Engineer: The target is CheD, a probable chemoreceptor glutamine deamidase from Campylobacterales. The site takes in several strands, nearby loops and the end of the chain.

Target sequence: MIILGHKDGSIEKISNNLSTQVIKGYRAHTVIGGEFAVSSDDDNVAFKTLLGSCVAIMFYDTAKKIKAMNHFLLPTTSNSNEDMKYGLYSVEAMLNEMYKLGCQKKDLRAKISGGADIMQLMASSINSIGHRNVEFAKDFCKSEGFKILSEHTRGDHARLILMTNDFETFIKVTNKNETDSKVIQEEKSLQVEITKAPVLKEYVGGVDLFGNDPEPAPEMDIELF

Starting minibinder, 63 residues: MKILRKIYMFTDKVLDFLLKIYFFLIEKYPKTKIGKKLIKKIYNLREKVNKFQRKVQEKIFSQ

Folding the sequences together gives this model.
């Protein structure tokens, strides 16, 4: 059974992977931008995605043997956003489905991939959509206490990701001649969208401009992983 | 190429082990001079293993 999070925020449970594609002995399911997927290793489904400036946050519960992958397009904005294209909504919705399956935070491991600067349209790469998406994903995991096992992020080339059982993660970095025209069109569209909207510079747990949120849990003096 | 997958899976186990040590040190010895030094060494080693793993991952998938 695969649990799918759709762009519109709806959750779908499918008994059979409809994909006929078999890769490395798995039925492969493509996670597109604004979606997430969750499945048990027992279902023998692999998740694949193609990432330009977008980021996939992958979680695996080592006790339950449940894998998850999202694919978000833009960092969190200052708006109240219940929209799967934004990293915060996407990752929280995905984690909620994992917790419903009995996953526990202590058993979760994370991997982060994507966040390339394909078009190099900004004066500095630190302002690129890809860089900002990676910073969000890392800051979210750090502030929430998720263990980031590894990352394969940034650079200037798109990535094809395949996530299989036991958290095995395969990565192909494409060259510029192999970049799909759909990736390039998506990148242009995202750049236009981000220049129109107000954007917070970074994810900060508990923005206190309004001063009324509950205090976060006590923090230790040391940096978390 | 089957050996490269075994190397990848081994590096994944190494990273998980280093992560367990890292969080143990943060919990038990976060403020001692020796503890802080070990935490930094473990983090730096994890970064080196991650960089190696990235190279292995890229080679395996290109099959």
């Amino acid at each position: 059974m695969i649990i799918l999070g759709h762009k519109d925020g709806s959750i779908e449970k499918i008994s059979n992977n409809l994909s006929t594609q078999v890769i490395k002995g798995y039925r492969a399911h493509t996670v597109i931008g604004g979606e997430f997927a969750v499945s048990s290793d027992d279902d023998n489904v692999a998740f694949k995605t193609l990432l330009g400036s977008c980021v996939a946050i992958m979680f695996y519960d080592t006790a339950k043997k449940i894998k998850a992958m999202n694919h978000f397009l833009l960092p969190t904005t200052s708006n109240s956003n219940e929209d799967m294209k934004y990293g915060l909504y996407s990752v929280e919705a995905m984690l909620n489905e994992m917790y419903k399956l009995g996953c526990q935070k202590k058993d979760l491991r994370a991997k982060i991939s994507g966040g390339a600067d394909i078009m190099q349209l900004m004066a500095s790469s630190i302002n690129s959509i890809g860089h900002r998406n990676v910073e969000f994903a890392k800051d979210f995991c750090k502030s929430e206490g998720f263990k980031i096992l590894s990352e394969h992020t940034r650079g200037d080339h798109a990535r094809l990701i395949l996530m299989t059982n036991d958290f095995e993660t395969f990565i192909k970095v494409t060259n510029k001649n192999e970049t799909d025209s759909k990736v390039i069109q998506e990148e242009k569209s995202l750049q236009v969208e981000i220049t129109k909207a107000p954007v917070l510079k970074e994810y900060v747990g508990g923005v206190d401009l309004f001063g009324n949120d509950p205090e976060p849990a006590p923090e230790m003096d040391i940096e978390l992983f | 190429m089957k050996i490269l997958r075994k190397i990848y899976m081994f590096t994944d186990k190494v990273l998980d082990f280093l992560l367990k040590i890292y969080f143990f040190l943060i919990e038990k010895y976060p403020k001692t001079k020796i503890g802080k030094k070990l935490i930094k060494k473990i983090y730096n080693l994890r970064e080196k293993v991650n960089k190696f793993q990235r190279k292995v991952q890229e080679k395996i998938f290109s099959q």

Analyst: Every structure and binding outcome here is computed, not measured. Each candidate is compared with the parent sequence, meaning the best design so far.

Engineer: If the D12I/R54Q variant were made, would it lose grip on the target?

Analyst: Yes, its predicted grip would loosen. The binder gives up an acid in helix 1 and a base in helix 2. Neither the start nor this candidate docks convincingly, so contacts offer no explanation.

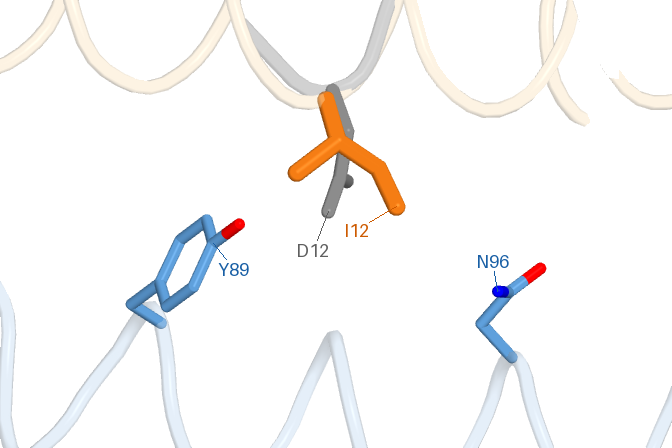
D12I near target Tyr89 and Asn96, with the parent laid onto the candidate's pose; old side chains are gray, new ones orange and target residues blue. In every panel, a dashed line is a polar contact in that particular model; only those that persist from model to model count as bonds in the text.

Engineer: Does E58M cost us anything in binding?

Analyst: Yes, some predicted binding is lost. Hydrophobic methionine replaces a helix 2 glutamate, but with neither version reliably placed, the reason is unclear.

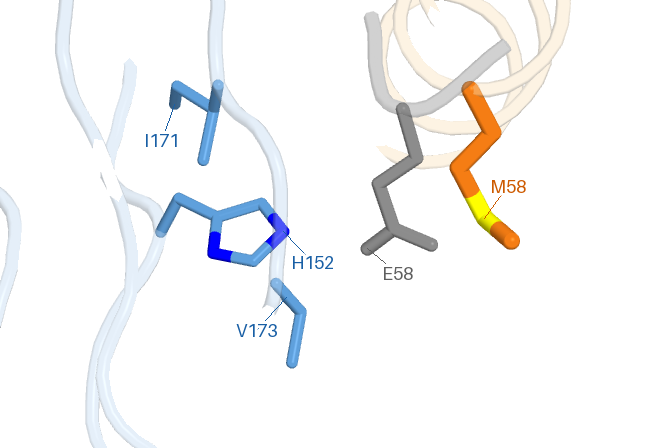
E58M with target His152, Ile171 and Val173.

Engineer: Does R46F/N50K impair binding?

Analyst: Yes, modelled binding is impaired. Helix 2 trades arginine for an aromatic ring and asparagine for a longer, charged side chain. There is no trustworthy pose to interpret.

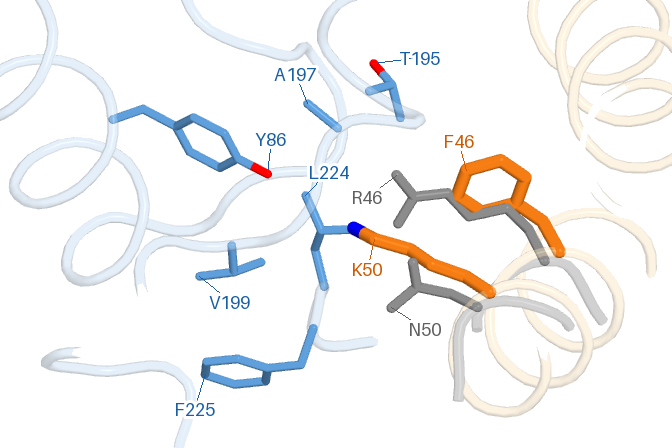
R46F/N50K with target Tyr86, Thr195, Ala197, Val199, Leu224 and Phe225, the parent overlaid on the candidate.

Engineer: Can I order R5V/K31I without worrying about losing binding?

Analyst: No, binding is predicted to drop. Positive residues in the binder's first helix and connecting loop become branched hydrophobic ones, and its placement stays uncertain.

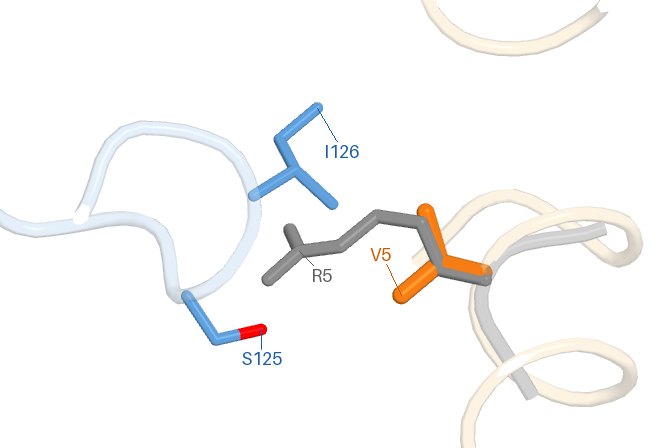
R5V with target Ser125 and Ile126, the parent overlaid on the candidate.

Engineer: Characterise the effect of D12I alone.

Analyst: Unfavourable: computed binding suffers. Replacing this helix 1 aspartate is harmful even without R54Q, though no dependable contacts show why.

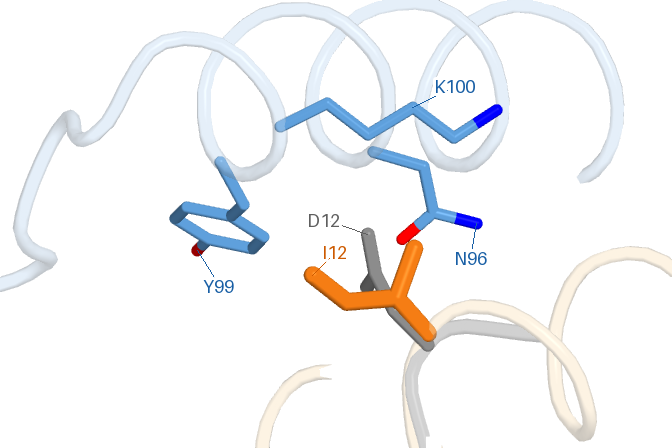
D12I with target Asn96, Tyr99 and Lys100, the parent overlaid on the candidate.

Engineer: Would a D16M/P30N variant lose grip?

Analyst: Yes, its grip is expected to loosen. It removes another helix 1 acid and swaps a rigid loop proline for asparagine. The docking is unresolved, and neither change can be singled out.

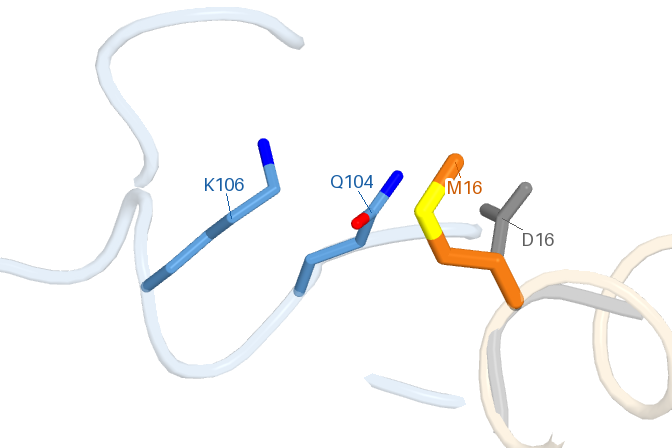
D16M with target Gln104 and Lys106, the parent overlaid on the candidate.

Engineer: Is there a binding cost to R46E/Q53V?

Analyst: Yes, predicted binding falls. Helix 2 has a charge reversed and an amide replaced by valine, again without a credible pose. The start remains the parent sequence.

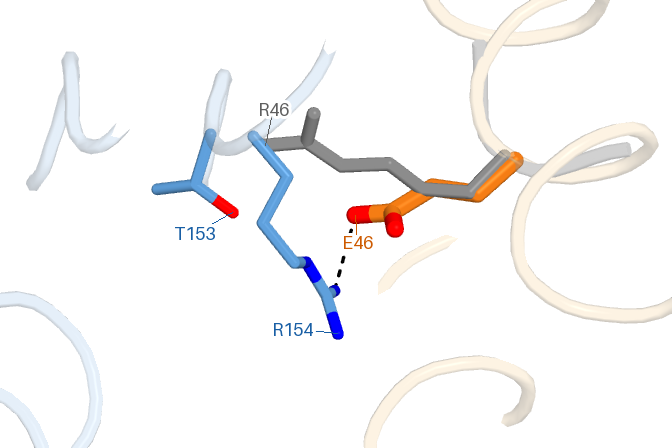
R46E with target Thr153 and Arg154, the parent overlaid on the candidate.

Engineer: Does K20D impair binding to the target?

Analyst: No, it improves predicted binding. The binder now takes a well-defined position, with Asp20 in helix 1 forming a salt bridge to target Lys147. The old lysine would plausibly have repelled that residue, so reversing the charge may turn repulsion into attraction. K20D joins the parent sequence.

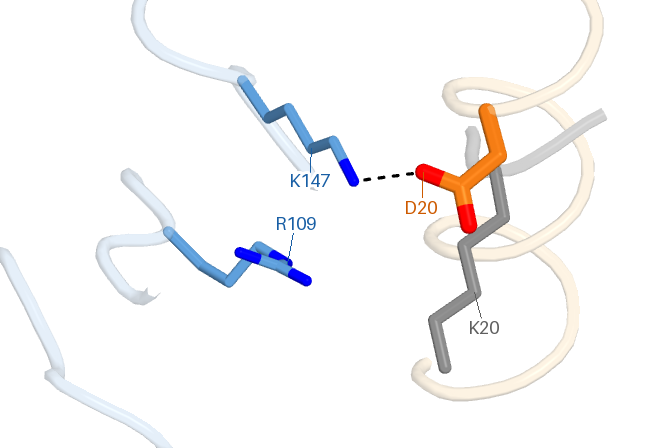
K20D with target Arg109 and Lys147.

Engineer: Can I safely order N50K on that background?

Analyst: No, expect binding to drop. In the parent sequence, Asn50 of helix 2 rests against target Ser150 and hydrogen-bonds to the backbone of target Glu151. With lysine, the docking becomes uncertain. A short amide probably fits this close approach to a strand better than a long, charged chain.

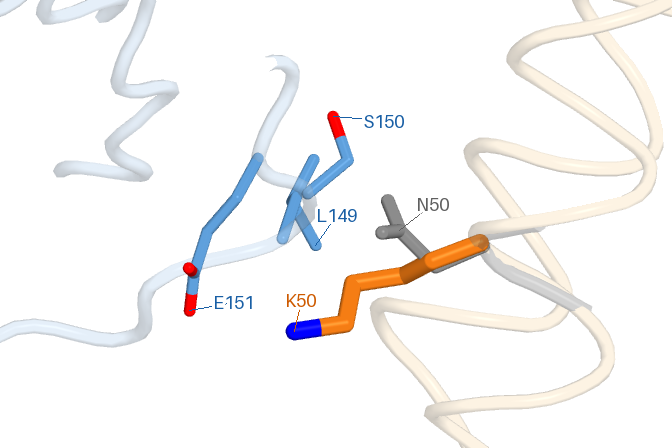
N50K laid onto the parent's pose, with target Leu149, Ser150 and Glu151.

Engineer: How would you characterise F61V?

Analyst: Unfavourable: modelled binding suffers. Phe61, near the end of helix 2, nestles among target Ile23, Lys24, Leu160, Phe170, Ile171 and Lys172. The valine candidate has no reliable placement. Valine is hydrophobic too, but likely too small to cover the patch that the ring fills.

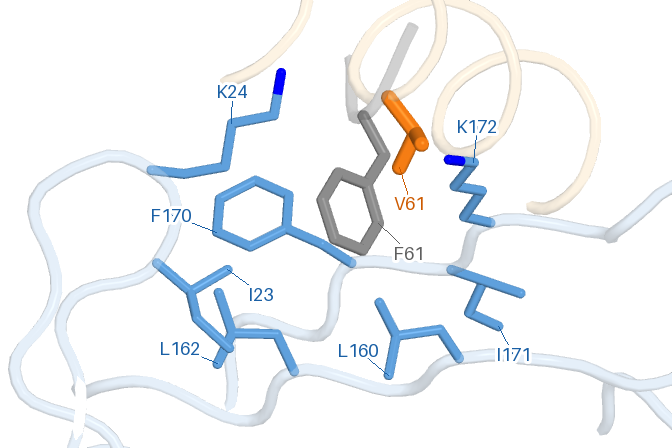
F61V laid onto the parent's pose, with target residues including Ile23, Leu160 and Phe170.

Engineer: If R5K/Q53F were made, would it lose grip?

Analyst: Yes, its computed grip would loosen. Binder Arg5 in helix 1 hydrogen-bonds to target Tyr26, pairs with Glu168 and lies against Phe170, while binder Gln53 in helix 2 hydrogen-bonds to target Ser150. The candidate no longer docks convincingly. Lysine lacks arginine's broad, flat head, and phenylalanine cannot supply glutamine's hydrogen bond, so either change could be responsible.

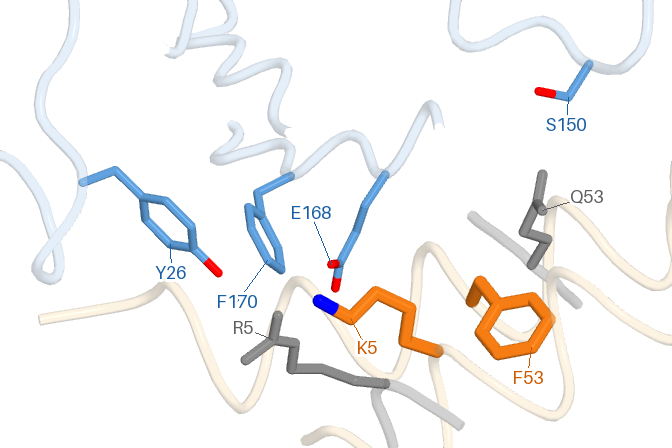
R5K/Q53F laid onto the parent's pose, with target Tyr26, Ser150, Glu168 and Phe170.

Engineer: Does M9K cost us anything?

Analyst: No, it brings a large gain in predicted binding. Met9 in helix 1 lies against target Asp166 and Glu168 without answering their charge. Lysine forms salt bridges to both and still leans on Glu168, which likely explains the gain. On the other helix, binder Gln57 also acquires a backbone-to-backbone hydrogen bond with target Ile171. M9K is carried forward.

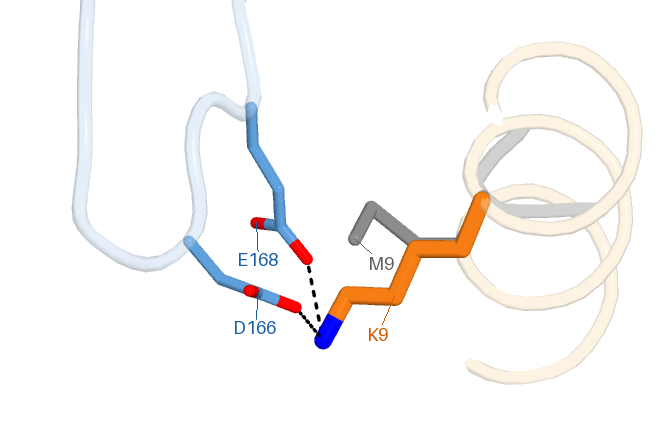
M9K with target Asp166 and Glu168.

Engineer: Does D12Y impair binding?

Analyst: Yes, predicted binding is severely impaired. Asp12 in helix 1 makes a salt bridge with target Lys111, and with tyrosine the binder has no settled pose. Isoleucine also fares poorly here in the starting sequence, which suggests that the position needs its negative charge.

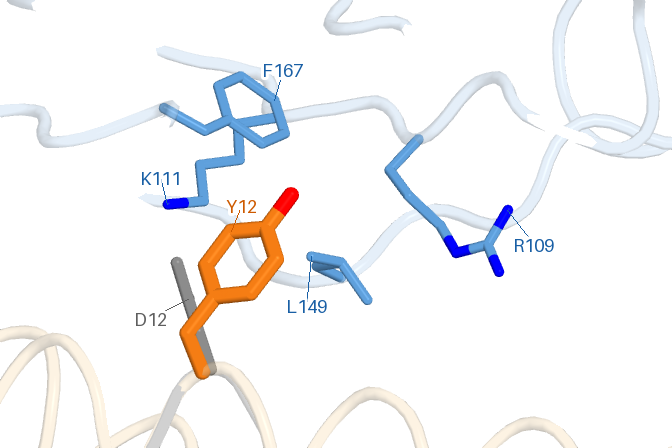
D12Y laid onto the parent's pose, with target Arg109, Lys111, Leu149 and Phe167.

Engineer: Can I order D16E/R54N without worrying about binding?

Analyst: Yes, binding is predicted to improve. In helix 1, Glu16 keeps the aspartate's salt bridges to target Arg109 and Lys147, though it gives up contact with Leu149. In helix 2, Asn54 hydrogen-bonds to the backbone of target Glu151 and touches His152, as arginine does. Elsewhere, binder Leu19 now meets target Phe225, and binder Tyr22 meets target Leu224 and Phe225. That added hydrophobic packing may be the benefit, but neither change can take the credit alone. Both enter the parent sequence.

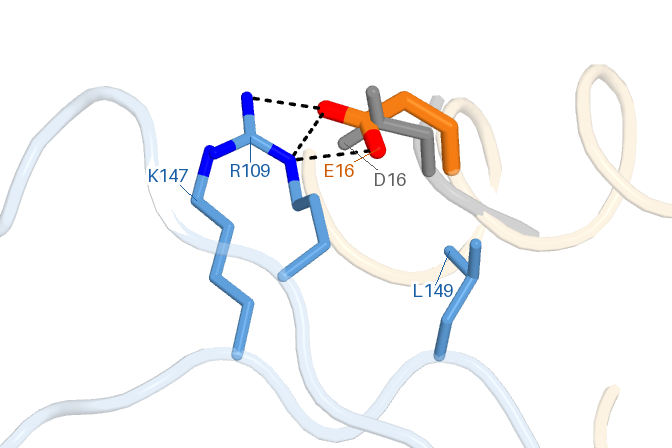
D16E with target Arg109, Lys147 and Leu149.

Engineer: Characterise the effect of I42W/F61P.

Analyst: Unfavourable: computed binding suffers. Both changes are in helix 2. Ile42 only grazes target Phe225, and tryptophan finds no lasting partner. Pro61 keeps the backbone hydrogen bond to target Lys24 but loses all of the ring's packing. The binder shifts, bringing its Glu47 near the like-charged target Glu151. Its Tyr8 loses hydrogen bonds to the backbone of target Phe167 and Thr169, and its Lys9 loses the bridge to target Asp166. Given F61V, the missing ring is a likely cause, though tryptophan may contribute.

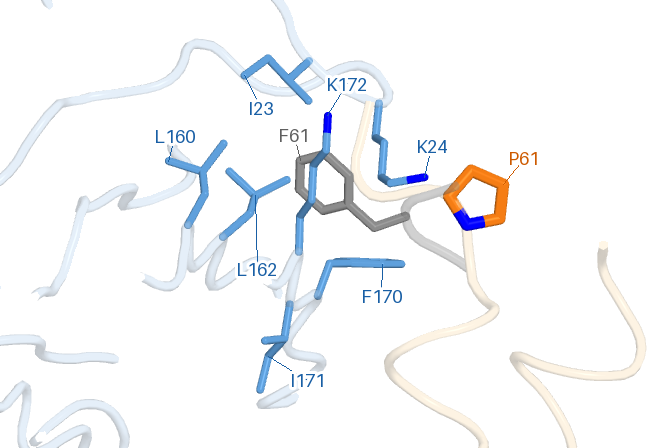
F61P with target residues including Lys24, Leu160 and Phe170.

Engineer: Would an R46Y/Q57F variant lose grip?

Analyst: Yes, its modelled grip would loosen greatly. Binder Arg46 hydrogen-bonds to the backbone of target Ile148 and Leu149, pairs with Glu151 and rests on Phe225. Binder Gln57 hydrogen-bonds to target Thr169 and meets Ile171 through packing and a backbone hydrogen bond. With aromatic rings at both helix 2 positions, no convincing pose remains. They probably cannot reproduce this polar network, but their separate effects are unknown.

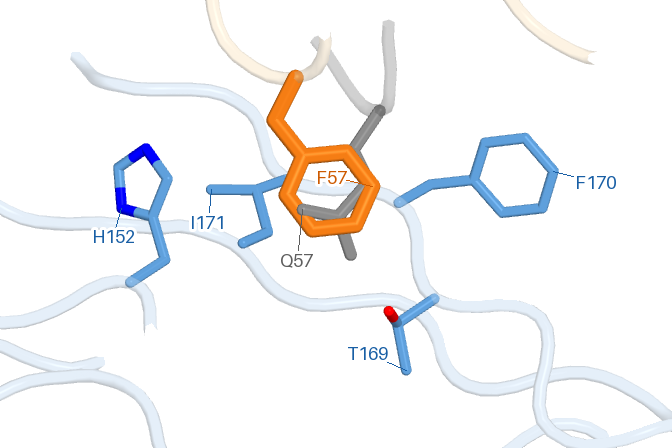
Q57F laid onto the parent's pose, with target His152, Thr169, Phe170 and Ile171.

Engineer: Does R5Y cost us any binding?

Analyst: Yes, some predicted binding is lost. Arg5 in helix 1 forms a salt bridge with target Glu168 and lies against Phe170. Tyrosine touches both and hydrogen-bonds to target Tyr26, but forfeits the charge pair. Binder Glu58 gains contact with target Ile171, while binder Leu19 and Tyr22 leave target Phe225, and binder Tyr43 leaves target Glu223. The losses apparently outweigh the gains.

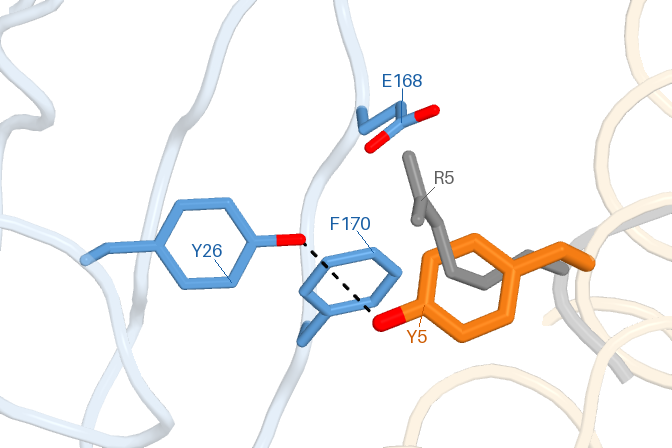
R5Y with target Tyr26, Glu168 and Phe170.

Engineer: Which design comes out best overall?

Analyst: The one carrying M9K/D16E/K20D/R54N. Its predicted binding is far better than the start's, and its interface is modelled with confidence.

Final sequence: MKILRKIYKFTDKVLEFLLDIYFFLIEKYPKTKIGKKLIKKIYNLREKVNKFQNKVQEKIFSQ

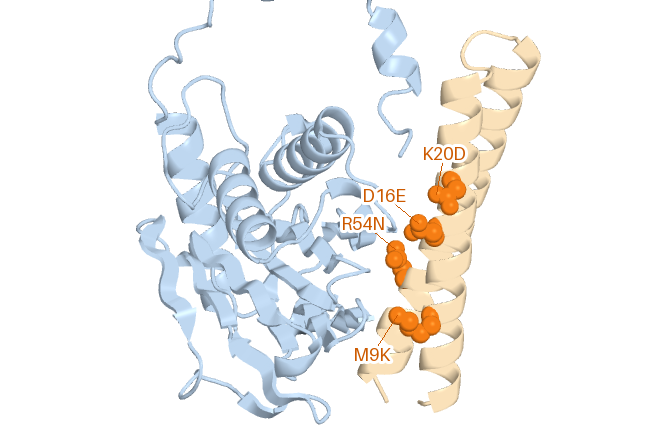
The final complex, with the target pale blue, the binder pale orange and side chains that differ from the start as orange spheres.

Engineer: So what does this target want from a binder?

Analyst: Along helix 1, the predictions favour matched charges. Acids at binder positions 12, 16 and 20 face the target's basic patch of Arg109, Lys111 and Lys147, while binder Arg5 and Lys9 answer target Glu168 and Asp166. Binder Tyr8 adds hydrogen bonds to target Lys111, Phe167 and Thr169.

Along helix 2, they favour arginine at 46 and amides at 50, 53, 54 and 57, which hydrogen-bond to the target from Ile148 to Glu151 and around Thr169, often through its backbone. Hydrophobic packing closes both ends of the interface: binder Phe61 sets a large ring against target Ile23, Leu160 and Phe170, and binder Leu19, Tyr22 and Tyr43 meet the target's tail.

The predictions argue against lysine at binder position 20 or 50, uncharged replacements for Arg5 or Asp12, and a smaller side chain at 61. Aromatic rings at 46, 53 or 57 also look unwise, although that evidence comes only from paired changes.